# Swaps in a minibinder against an Oceanospirillales cation transporter

The binder covered a surface made mostly of strands and their adjoining loops on a cation transporter from Oceanospirillales. Leucine, isoleucine and methionine side chains lay there among polar and charged groups. The target sequence may represent only one domain of the protein. All structures and binding outcomes described here were computed, not measured.

Target sequence: MNRLEISALEAMTHIDKVTVHSLERMIYQVTLQLDGTTVMLTDAQGKPARFNHTDQIRELLHNARIEKAVMLLPTTFDEMIGRPALTEKTNCEILLGWK

Starting binder, 70 residues: DENEYDDKMKRILIKRIEKLIKLAEKKGLEEYIKTLKKLLRMLKSGMGKAYLFNIKDAIEEIEDQIKNAQ

Backbone model:
Amino acid sequence: MNRLEISALEAMTHIDKVTVHSLERMIYQVTLQLDGTTVMLTDAQGKPARFNHTDQIRELLHNARIEKAVMLLPTTFDEMIGRPALTEKTNCEILLGWK
Amino acid sequence: DENEYDDKMKRILIKRIEKLIKLAEKKGLEEYIKTLKKLLRMLKSGMGKAYLFNIKDAIEEIEDQIKNAQ
């Protein structure tokens, strides 16, 4: 729902949290937490921006102070076929050293 | 072929994670050990090839952090 076009990042000086969402085959999408609001980064057409490497995202955010940056990877995949689902689902969060 | 490349990269990353786990254990870095073990399980699972390069990027970031940790 809430969206932020990449072009708006130039004016941004502080970001509470950057979340880099891993999609398959080298694709990342990004959400930002800004003063308690979560926004999806979009391209100029309003579609979720897609990146192929975390360095691309770091470059876009180089002017902002980032309080926390994480990459998310899915870690619970066993529930698709024939196994009891765990009641707890966790993604793997990797701290990114972006400061 | 692409499948052969992916299989070779998977084996390389497994060895790299295993070495990093040992380094993290030597330094007493419990949270990095937990994260590396999750990545290793993911890499060995059916998801491993789908997220192969994402896992590679994560390993590189974690390696830098472990090497800089005191």

The binder's third helix supplied most of the starting interface. Its Tyr51 and Asn54 lay against the target strand around Ser22, its Asp57 reached target Tyr28 and His53, and its Ala58 and Ile62 met target Ile94. The second helix covered target Leu73, Pro74 and Cys92, while Asp6 in the first formed a salt bridge with target Arg25.

Every swap was made in the binder. Each step was built on and compared with the working design, meaning the best one up to that point.

## Arg35 and Asn57

Arginine in place of Thr35 and asparagine in place of Asp57 scored below the starting design. Thr35, in the second helix, had grazed target residues Cys92 to Ile94, and Asp57 had hydrogen-bonded to target Tyr28 and His53. The variant could not be placed reliably, so the added bulk and the lost negative charge both remained possible causes.

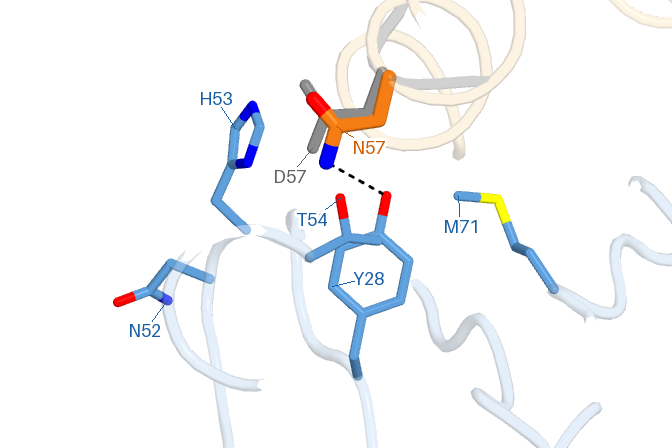
Asparagine in place of Asp57 near target Tyr28, His53 and Thr54, with the old side chain gray, the new one orange and target residues blue. The close-ups each come from a single predicted structure, whose polar contacts are dashed; some don't hold up in repeat predictions, and the text doesn't count them.

## Asn50 and Leu57

With asparagine in place of Ala50 and leucine in place of Asp57, the binder scored far below the working design. Ala50 had rested against target Glu24, sharing a backbone hydrogen bond with target Arg25. Leucine cannot reproduce aspartate's side-chain hydrogen bonds, a plausible cost, although no dependable complex emerged to show it.

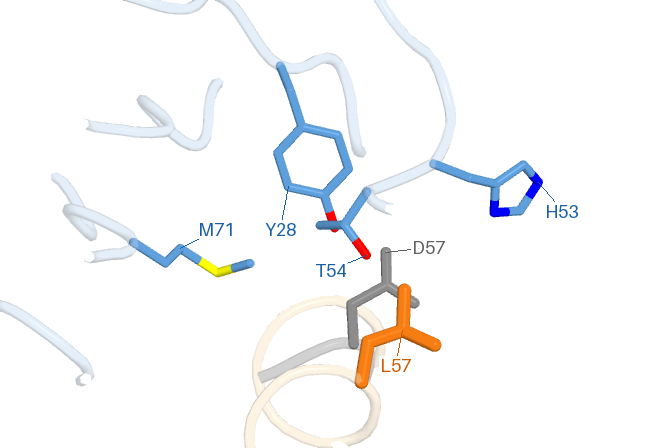
Leucine in place of Asp57, with target Tyr28, His53, Thr54 and Met71.

## Phe39

Phenylalanine in place of Leu39 scored far below the working design. The second-helix leucine had sat against target Cys92, and the variant's position on the target was uncertain. Both side chains are hydrophobic, suggesting that the ring's size or shape was the difficulty.

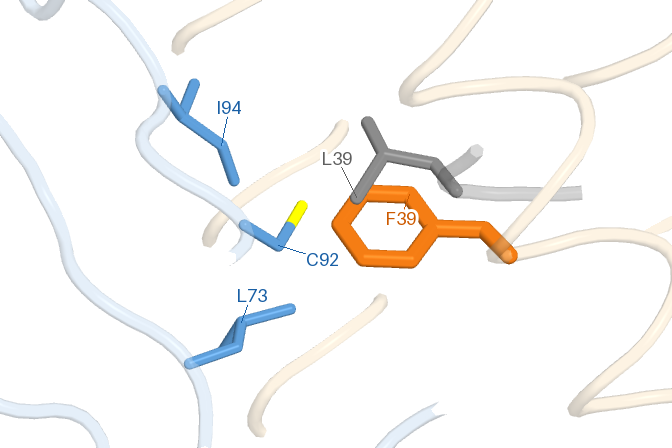
Phenylalanine in place of Leu39, beside target Leu73, Cys92 and Ile94.

## Leu47 and Tyr49

Leucine in place of Met47 and tyrosine in place of Lys49 scored about level with the working design and were not kept. Near the start of the third helix, position 47 traded contact with target Phe77 for Thr76. Position 49 still hydrogen-bonded to the backbone of target Arg25.

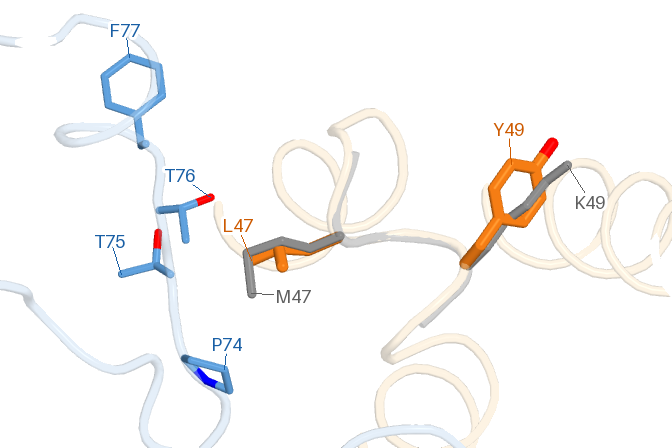
Leucine in place of Met47 and tyrosine in place of Lys49, with target Pro74 through Phe77.

## Lys2, Thr57 and Leu58

Together, lysine in place of Glu2, threonine in place of Asp57 and leucine in place of Ala58 scored far below the working design. Glu2 had made no lasting target contact. The altered polar group at 57 or crowding near target Ile94 at 58 seemed likelier causes, but no trustworthy arrangement was predicted.

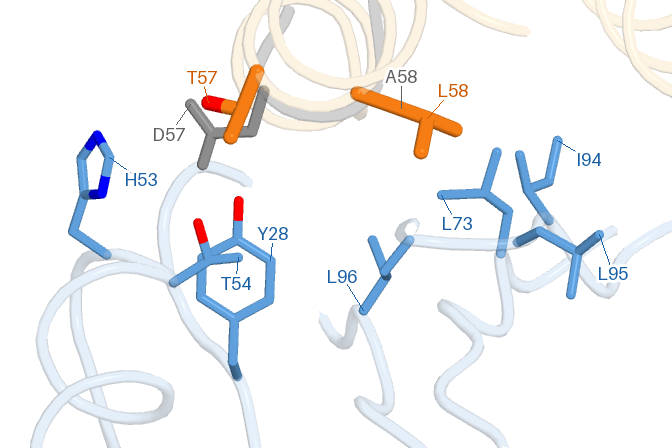
Threonine in place of Asp57 and leucine in place of Ala58, with target Tyr28, His53 and Ile94.

## Glu47

Glutamate in place of Met47 scored above the working design and was carried forward. Methionine had leaned on target Phe77. Glutamate instead lay against target Thr75 and hydrogen-bonded to Thr75, Thr76 and the Thr76 backbone. A carboxylate can accept bonds from both hydroxyls and backbone amides, which probably suited this threonine pair. Binder Tyr51 also gained contact with target Leu73.

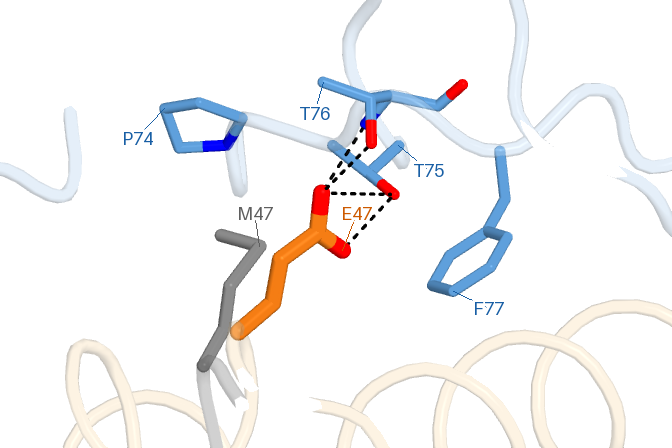
Glutamate in place of Met47, beside target Pro74, Thr75, Thr76 and Phe77.

## Tyr45

Tyrosine in place of Ser45 scored far below the working design. Serine, late in the second helix, had no regular target partner, and tyrosine only brushed target Phe77. Elsewhere, binder Asp6 lost its salt bridge to target Arg25, binder Arg41 left Phe77, and binder Lys38 moved from target Cys92 toward Glu93 and Ile94. The ring may have shifted how the binder sat.

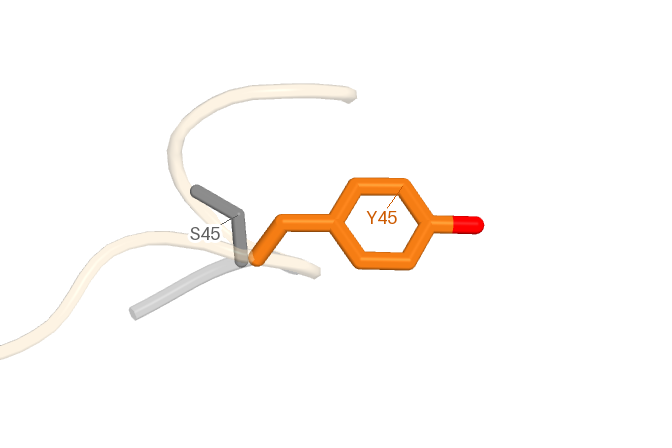
Tyrosine in place of Ser45, with the old binder overlaid on the new pose.

## Lys47, Tyr54 and Val55

Lysine in place of Glu47, tyrosine in place of Asn54 and valine in place of Ile55 scored far below the working design. No reliable complex was found. Lysine could not accept glutamate's bonds from the target threonines, and tyrosine may have been too large where Asn54 had bonded to the backbone of target Arg25 and Met26. Ile55 had only skimmed target Leu73.

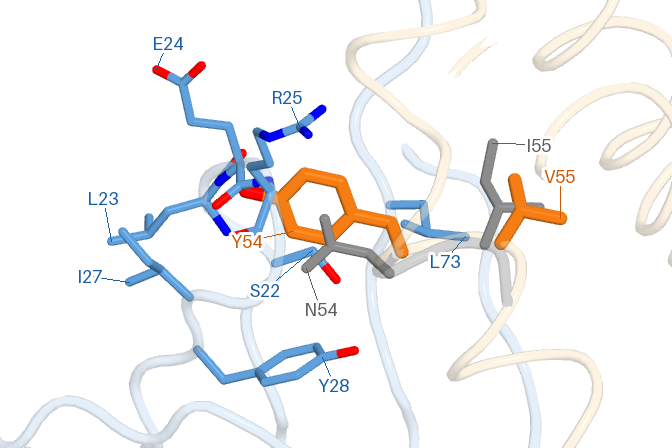
Tyrosine in place of Asn54 and valine in place of Ile55, overlaid on the earlier pose near target Ser22, Tyr28 and Leu73.

## Ser57

On its own, serine in place of Asp57 scored below the working design. Aspartate's hydrogen bonds and packing with target Tyr28 and His53 gave way to faint contact with Tyr28 and Thr54. Binder Asn54 picked up a bond to target Tyr28, apparently without making up the difference. The site seemed to favor aspartate's reach or charge over polarity alone.

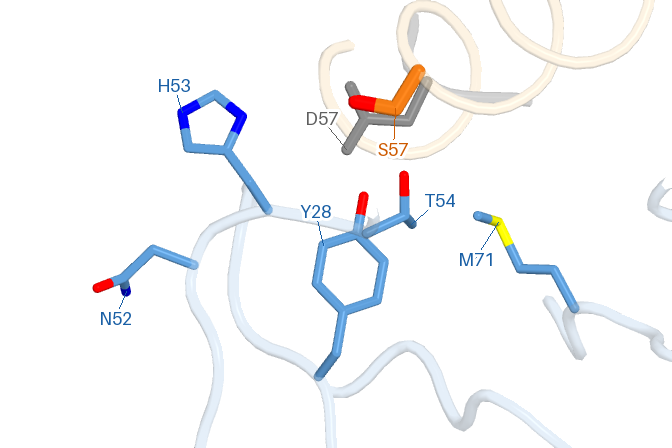
Serine in place of Asp57, near target Tyr28, His53 and Thr54.

## Ser35 and Asp53

Serine in place of Thr35 and aspartate in place of Phe53 scored far above the working design, and both were kept. Where threonine had hardly reached target Ile94, serine settled against it and hydrogen-bonded to the backbone of target Leu95. Losing a methyl group may have let the second helix approach, since binder Tyr32 and Lys38 also gained contacts along this stretch.

Phe53 had lain against target Arg25 and Met26. Aspartate retained the methionine contact and paired its negative charge with the arginine, though binder Ala50 and Asn54 lost their bonds to that arginine's backbone. Neither swap was tested alone, so the credit could not be divided.

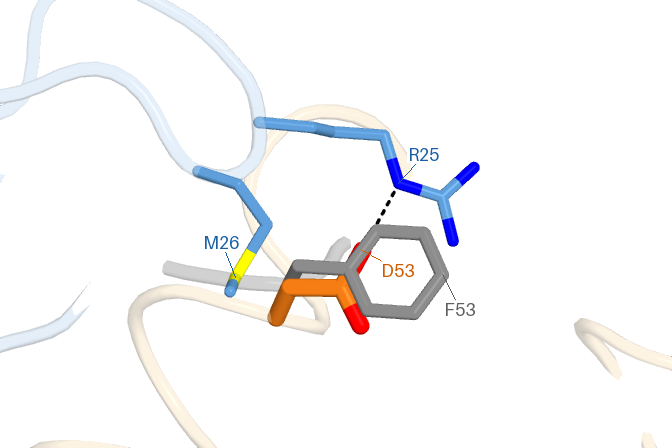
Aspartate in place of Phe53, beside target Arg25 and Met26.

## Ile42, Leu54 and Leu57

Isoleucine in place of Met42, with leucine in place of both Asn54 and Asp57, scored far below the working design. Met42 had contacted target Leu73 and Cys92, while the two polar residues had bonded to the target's Glu24 backbone and Tyr28. Losing those bonds could explain the drop, but the variant's placement was too uncertain to tell.

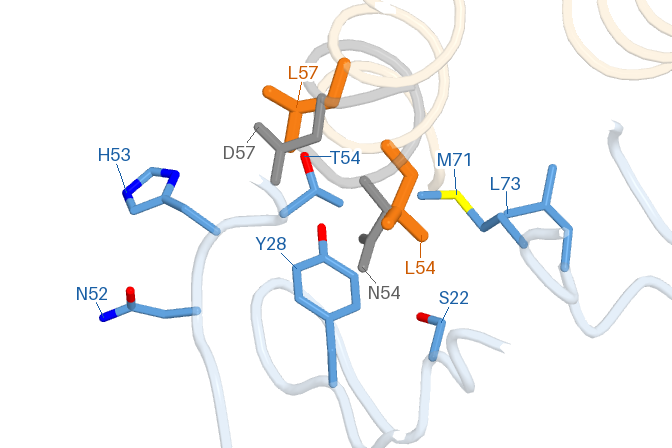
Leucine in place of Asn54 and Asp57, with target Ser22, Tyr28 and Thr54.

## Tyr47 and Tyr53

With tyrosine in place of both Glu47 and Asp53, the binder scored below the working design. The rings kept contact with target Thr75 and Met26, respectively, but the hydrogen bonds to the target threonines and the salt bridges to target Arg25 disappeared. Packing alone seemed a poor substitute for the carboxylates.

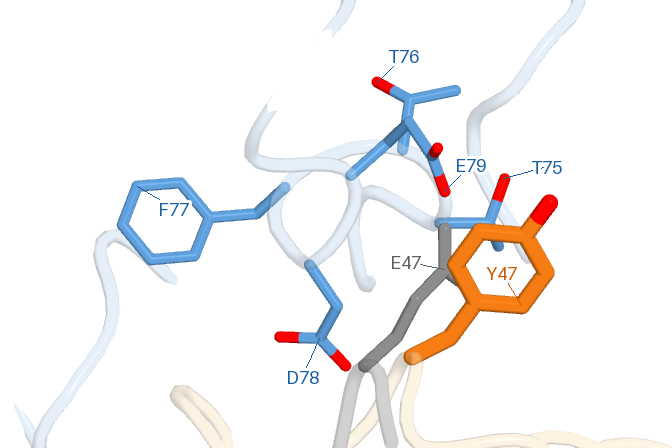
Tyrosine in place of Glu47, alongside target Thr75 through Glu79.

## Val32, Val61 and Phe62

Valine in place of both Tyr32 and Glu61, plus phenylalanine in place of Ile62, scored far below the working design. Position 32 lost its hold on target Leu95 and Gly97. Position 61 gave up hydrogen bonds to target Thr54 and Trp98 and a salt bridge with Arg58. Closer packing of binder Phe62 against target Ile94 and Leu95 apparently did not compensate.

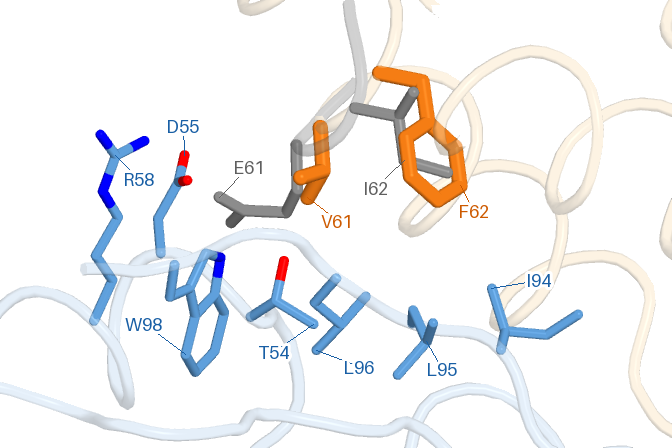
Valine in place of Glu61 and phenylalanine in place of Ile62, with target Thr54, Arg58, Ile94 and Trp98.

## Lys63

Lysine in place of Glu63 scored about the same as the working design and was not adopted. Neither side chain engaged the target consistently, which probably explained why this third-helix position tolerated a charge reversal.

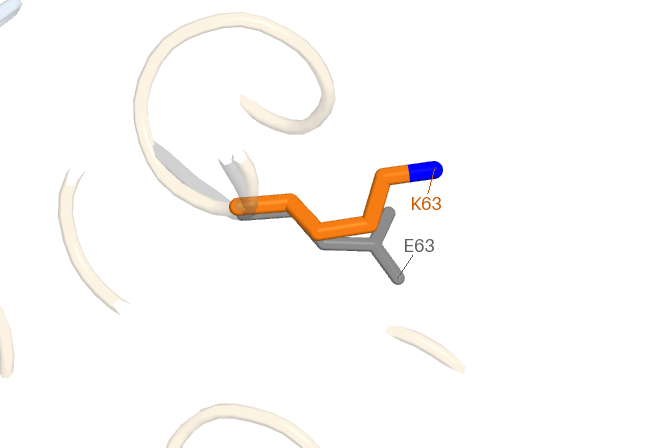
Lysine in place of Glu63 on the binder.

## Asp31, Asn61 and Glu64

Aspartate in place of Glu31, asparagine in place of Glu61 and glutamate in place of Asp64 scored above the working design, and all three were carried forward. Glu61 had paired with target Arg58 but also sat near the negative target Asp55. Neutral asparagine kept the hydrogen bonds to target Thr54 and Trp98, while the lengthened side chain at 64, previously without a partner, took over the salt bridge.

The combination may therefore have relieved repulsion while preserving attraction, although no swap was isolated. Position 31 stayed in marginal contact with target Leu95.

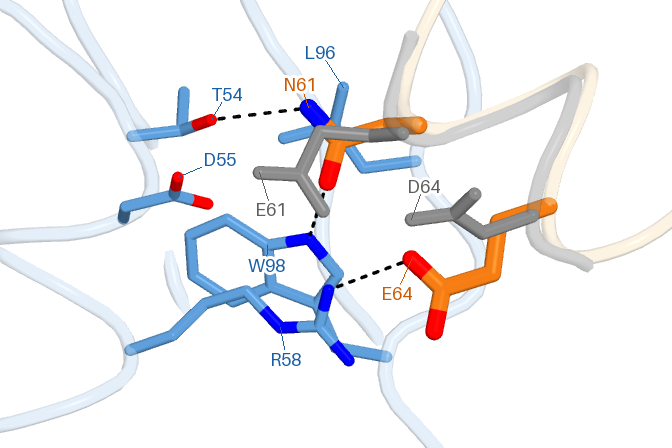
Asparagine in place of Glu61 and glutamate in place of Asp64, with target Thr54, Asp55, Arg58 and Trp98.

## Tyr52 and Leu61

Tyrosine in place of Leu52 and leucine in place of Asn61 scored far below the working design. Position 52 lost a slight contact with target Arg25. The new leucine lay against target Arg58, Leu96 and Trp98 but lacked asparagine's hydrogen bonds. Binder Asp6 and Ser35 also lost contacts, suggesting a wider disturbance.

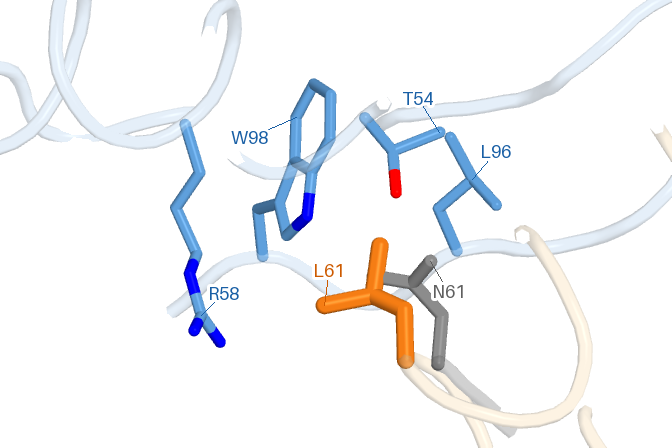
Leucine in place of Asn61, among target Thr54, Arg58, Leu96 and Trp98.

## Asp42 and Ala64

The variant with aspartate in place of Met42 and alanine in place of Glu64 scored below the working design. Short, charged aspartate did not reproduce methionine's packing against target Leu73 and Cys92, and alanine removed the salt bridge to target Arg58. Binder Glu47 also lost bonds to target Thr75 and the Thr76 backbone. Either swap could have contributed.

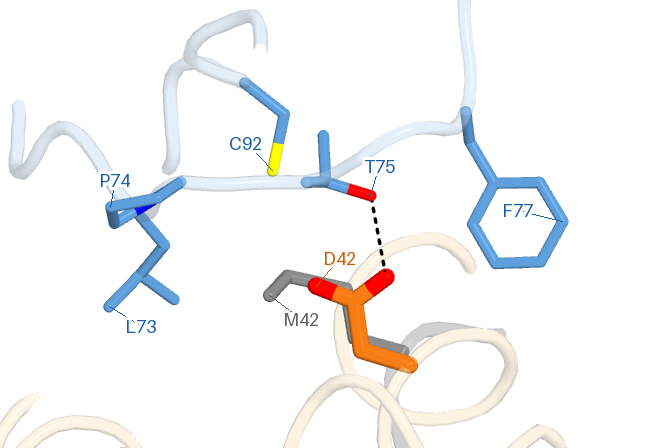
Aspartate in place of Met42, near target Leu73, Thr75, Phe77 and Cys92.

## Tyr57 and Trp58

Tyrosine in place of Asp57 and tryptophan in place of Ala58 scored far below the working design. Position 57 exchanged hydrogen bonds to target Tyr28 and Thr54 for contact with Met26. Alanine had touched target Met71, whereas tryptophan reached Ile94 and Leu95. Binder Asp6, Tyr32 and Lys38 lost contacts too, perhaps because the large rings displaced the helices.

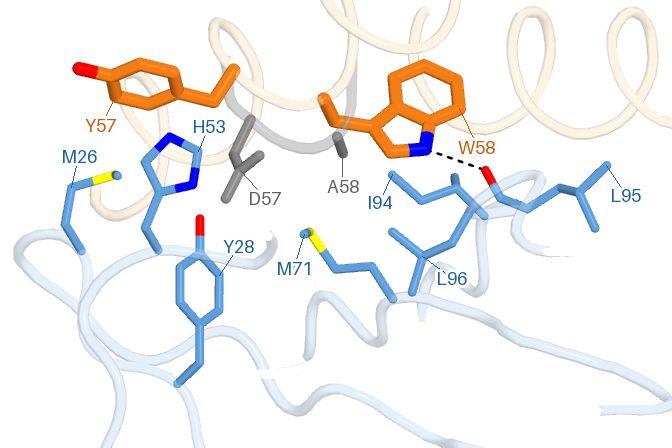
Tyrosine in place of Asp57 and tryptophan in place of Ala58, with target Met26, Tyr28, Met71 and Ile94.

## Val59

Valine in place of Ile59 scored roughly even with the working design, which stayed unchanged. Neither residue had a persistent target contact, and the slight shortening within the third helix appeared to be tolerated.

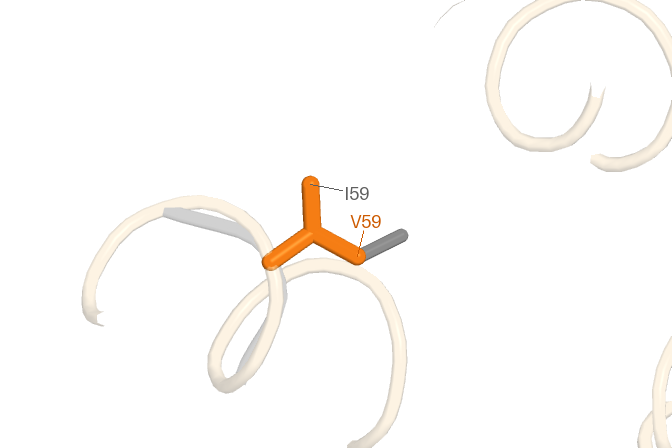
Valine in place of Ile59 on the binder.

## The resulting design

The best design carried Asp31, Ser35, Glu47, Asp53, Asn61 and Glu64. It scored far above the start, and its interface was predicted with confidence.

Final binder: DENEYDDKMKRILIKRIEKLIKLAEKKGLEDYIKSLKKLLRMLKSGEGKAYLDNIKDAIENIEEQIKNAQ

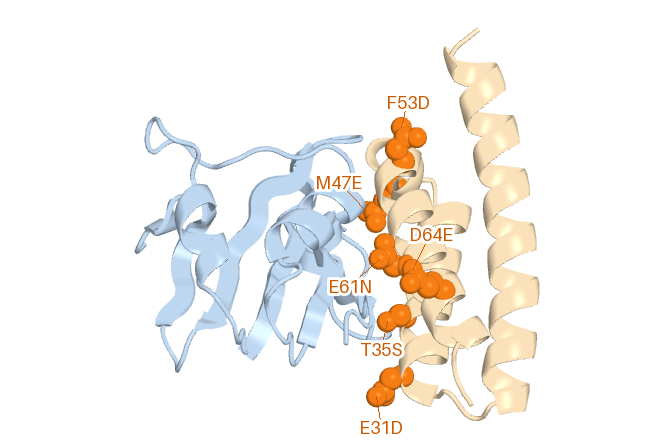
The whole final complex, with the target pale blue, the binder pale orange and side chains that differ from the start as orange spheres.

## What the predictions favored

Along the binder's third helix, the predictions favored polar side chains matched to specific partners. Glu47 accepted hydrogen bonds from target Thr75 and Thr76, Asp53 paired with target Arg25, Asn54 bonded to the nearby target backbone, and Asp57 bonded to target Tyr28 and Thr54. Every variant that replaced Asp57 scored lower, though only serine was tested alone. Farther along, the favored combination put neutral Asn61 by target Thr54 and Trp98, with acidic Glu64 reaching target Arg58.

Packing came from binder Tyr32, Leu39, Met42 and Tyr51, chiefly over the target strands bearing Leu73 and Ile94. Small Ser35 and Ala58 accompanied that close fit, and binder Asp6 and Arg41 added salt bridges to target Arg25 and Glu79.

The predictions disfavored phenylalanine at binder position 39 and tyrosine at 45. Combined swaps also argued, less directly, against bulk at 35 or 58, a charge at 42, and hydrophobic or aromatic replacements for the polar residues at 47, 53, 54, 57 and 61. Positions 59 and 63, outside the interface, tolerated the swaps tried but offered no predicted gain in binding.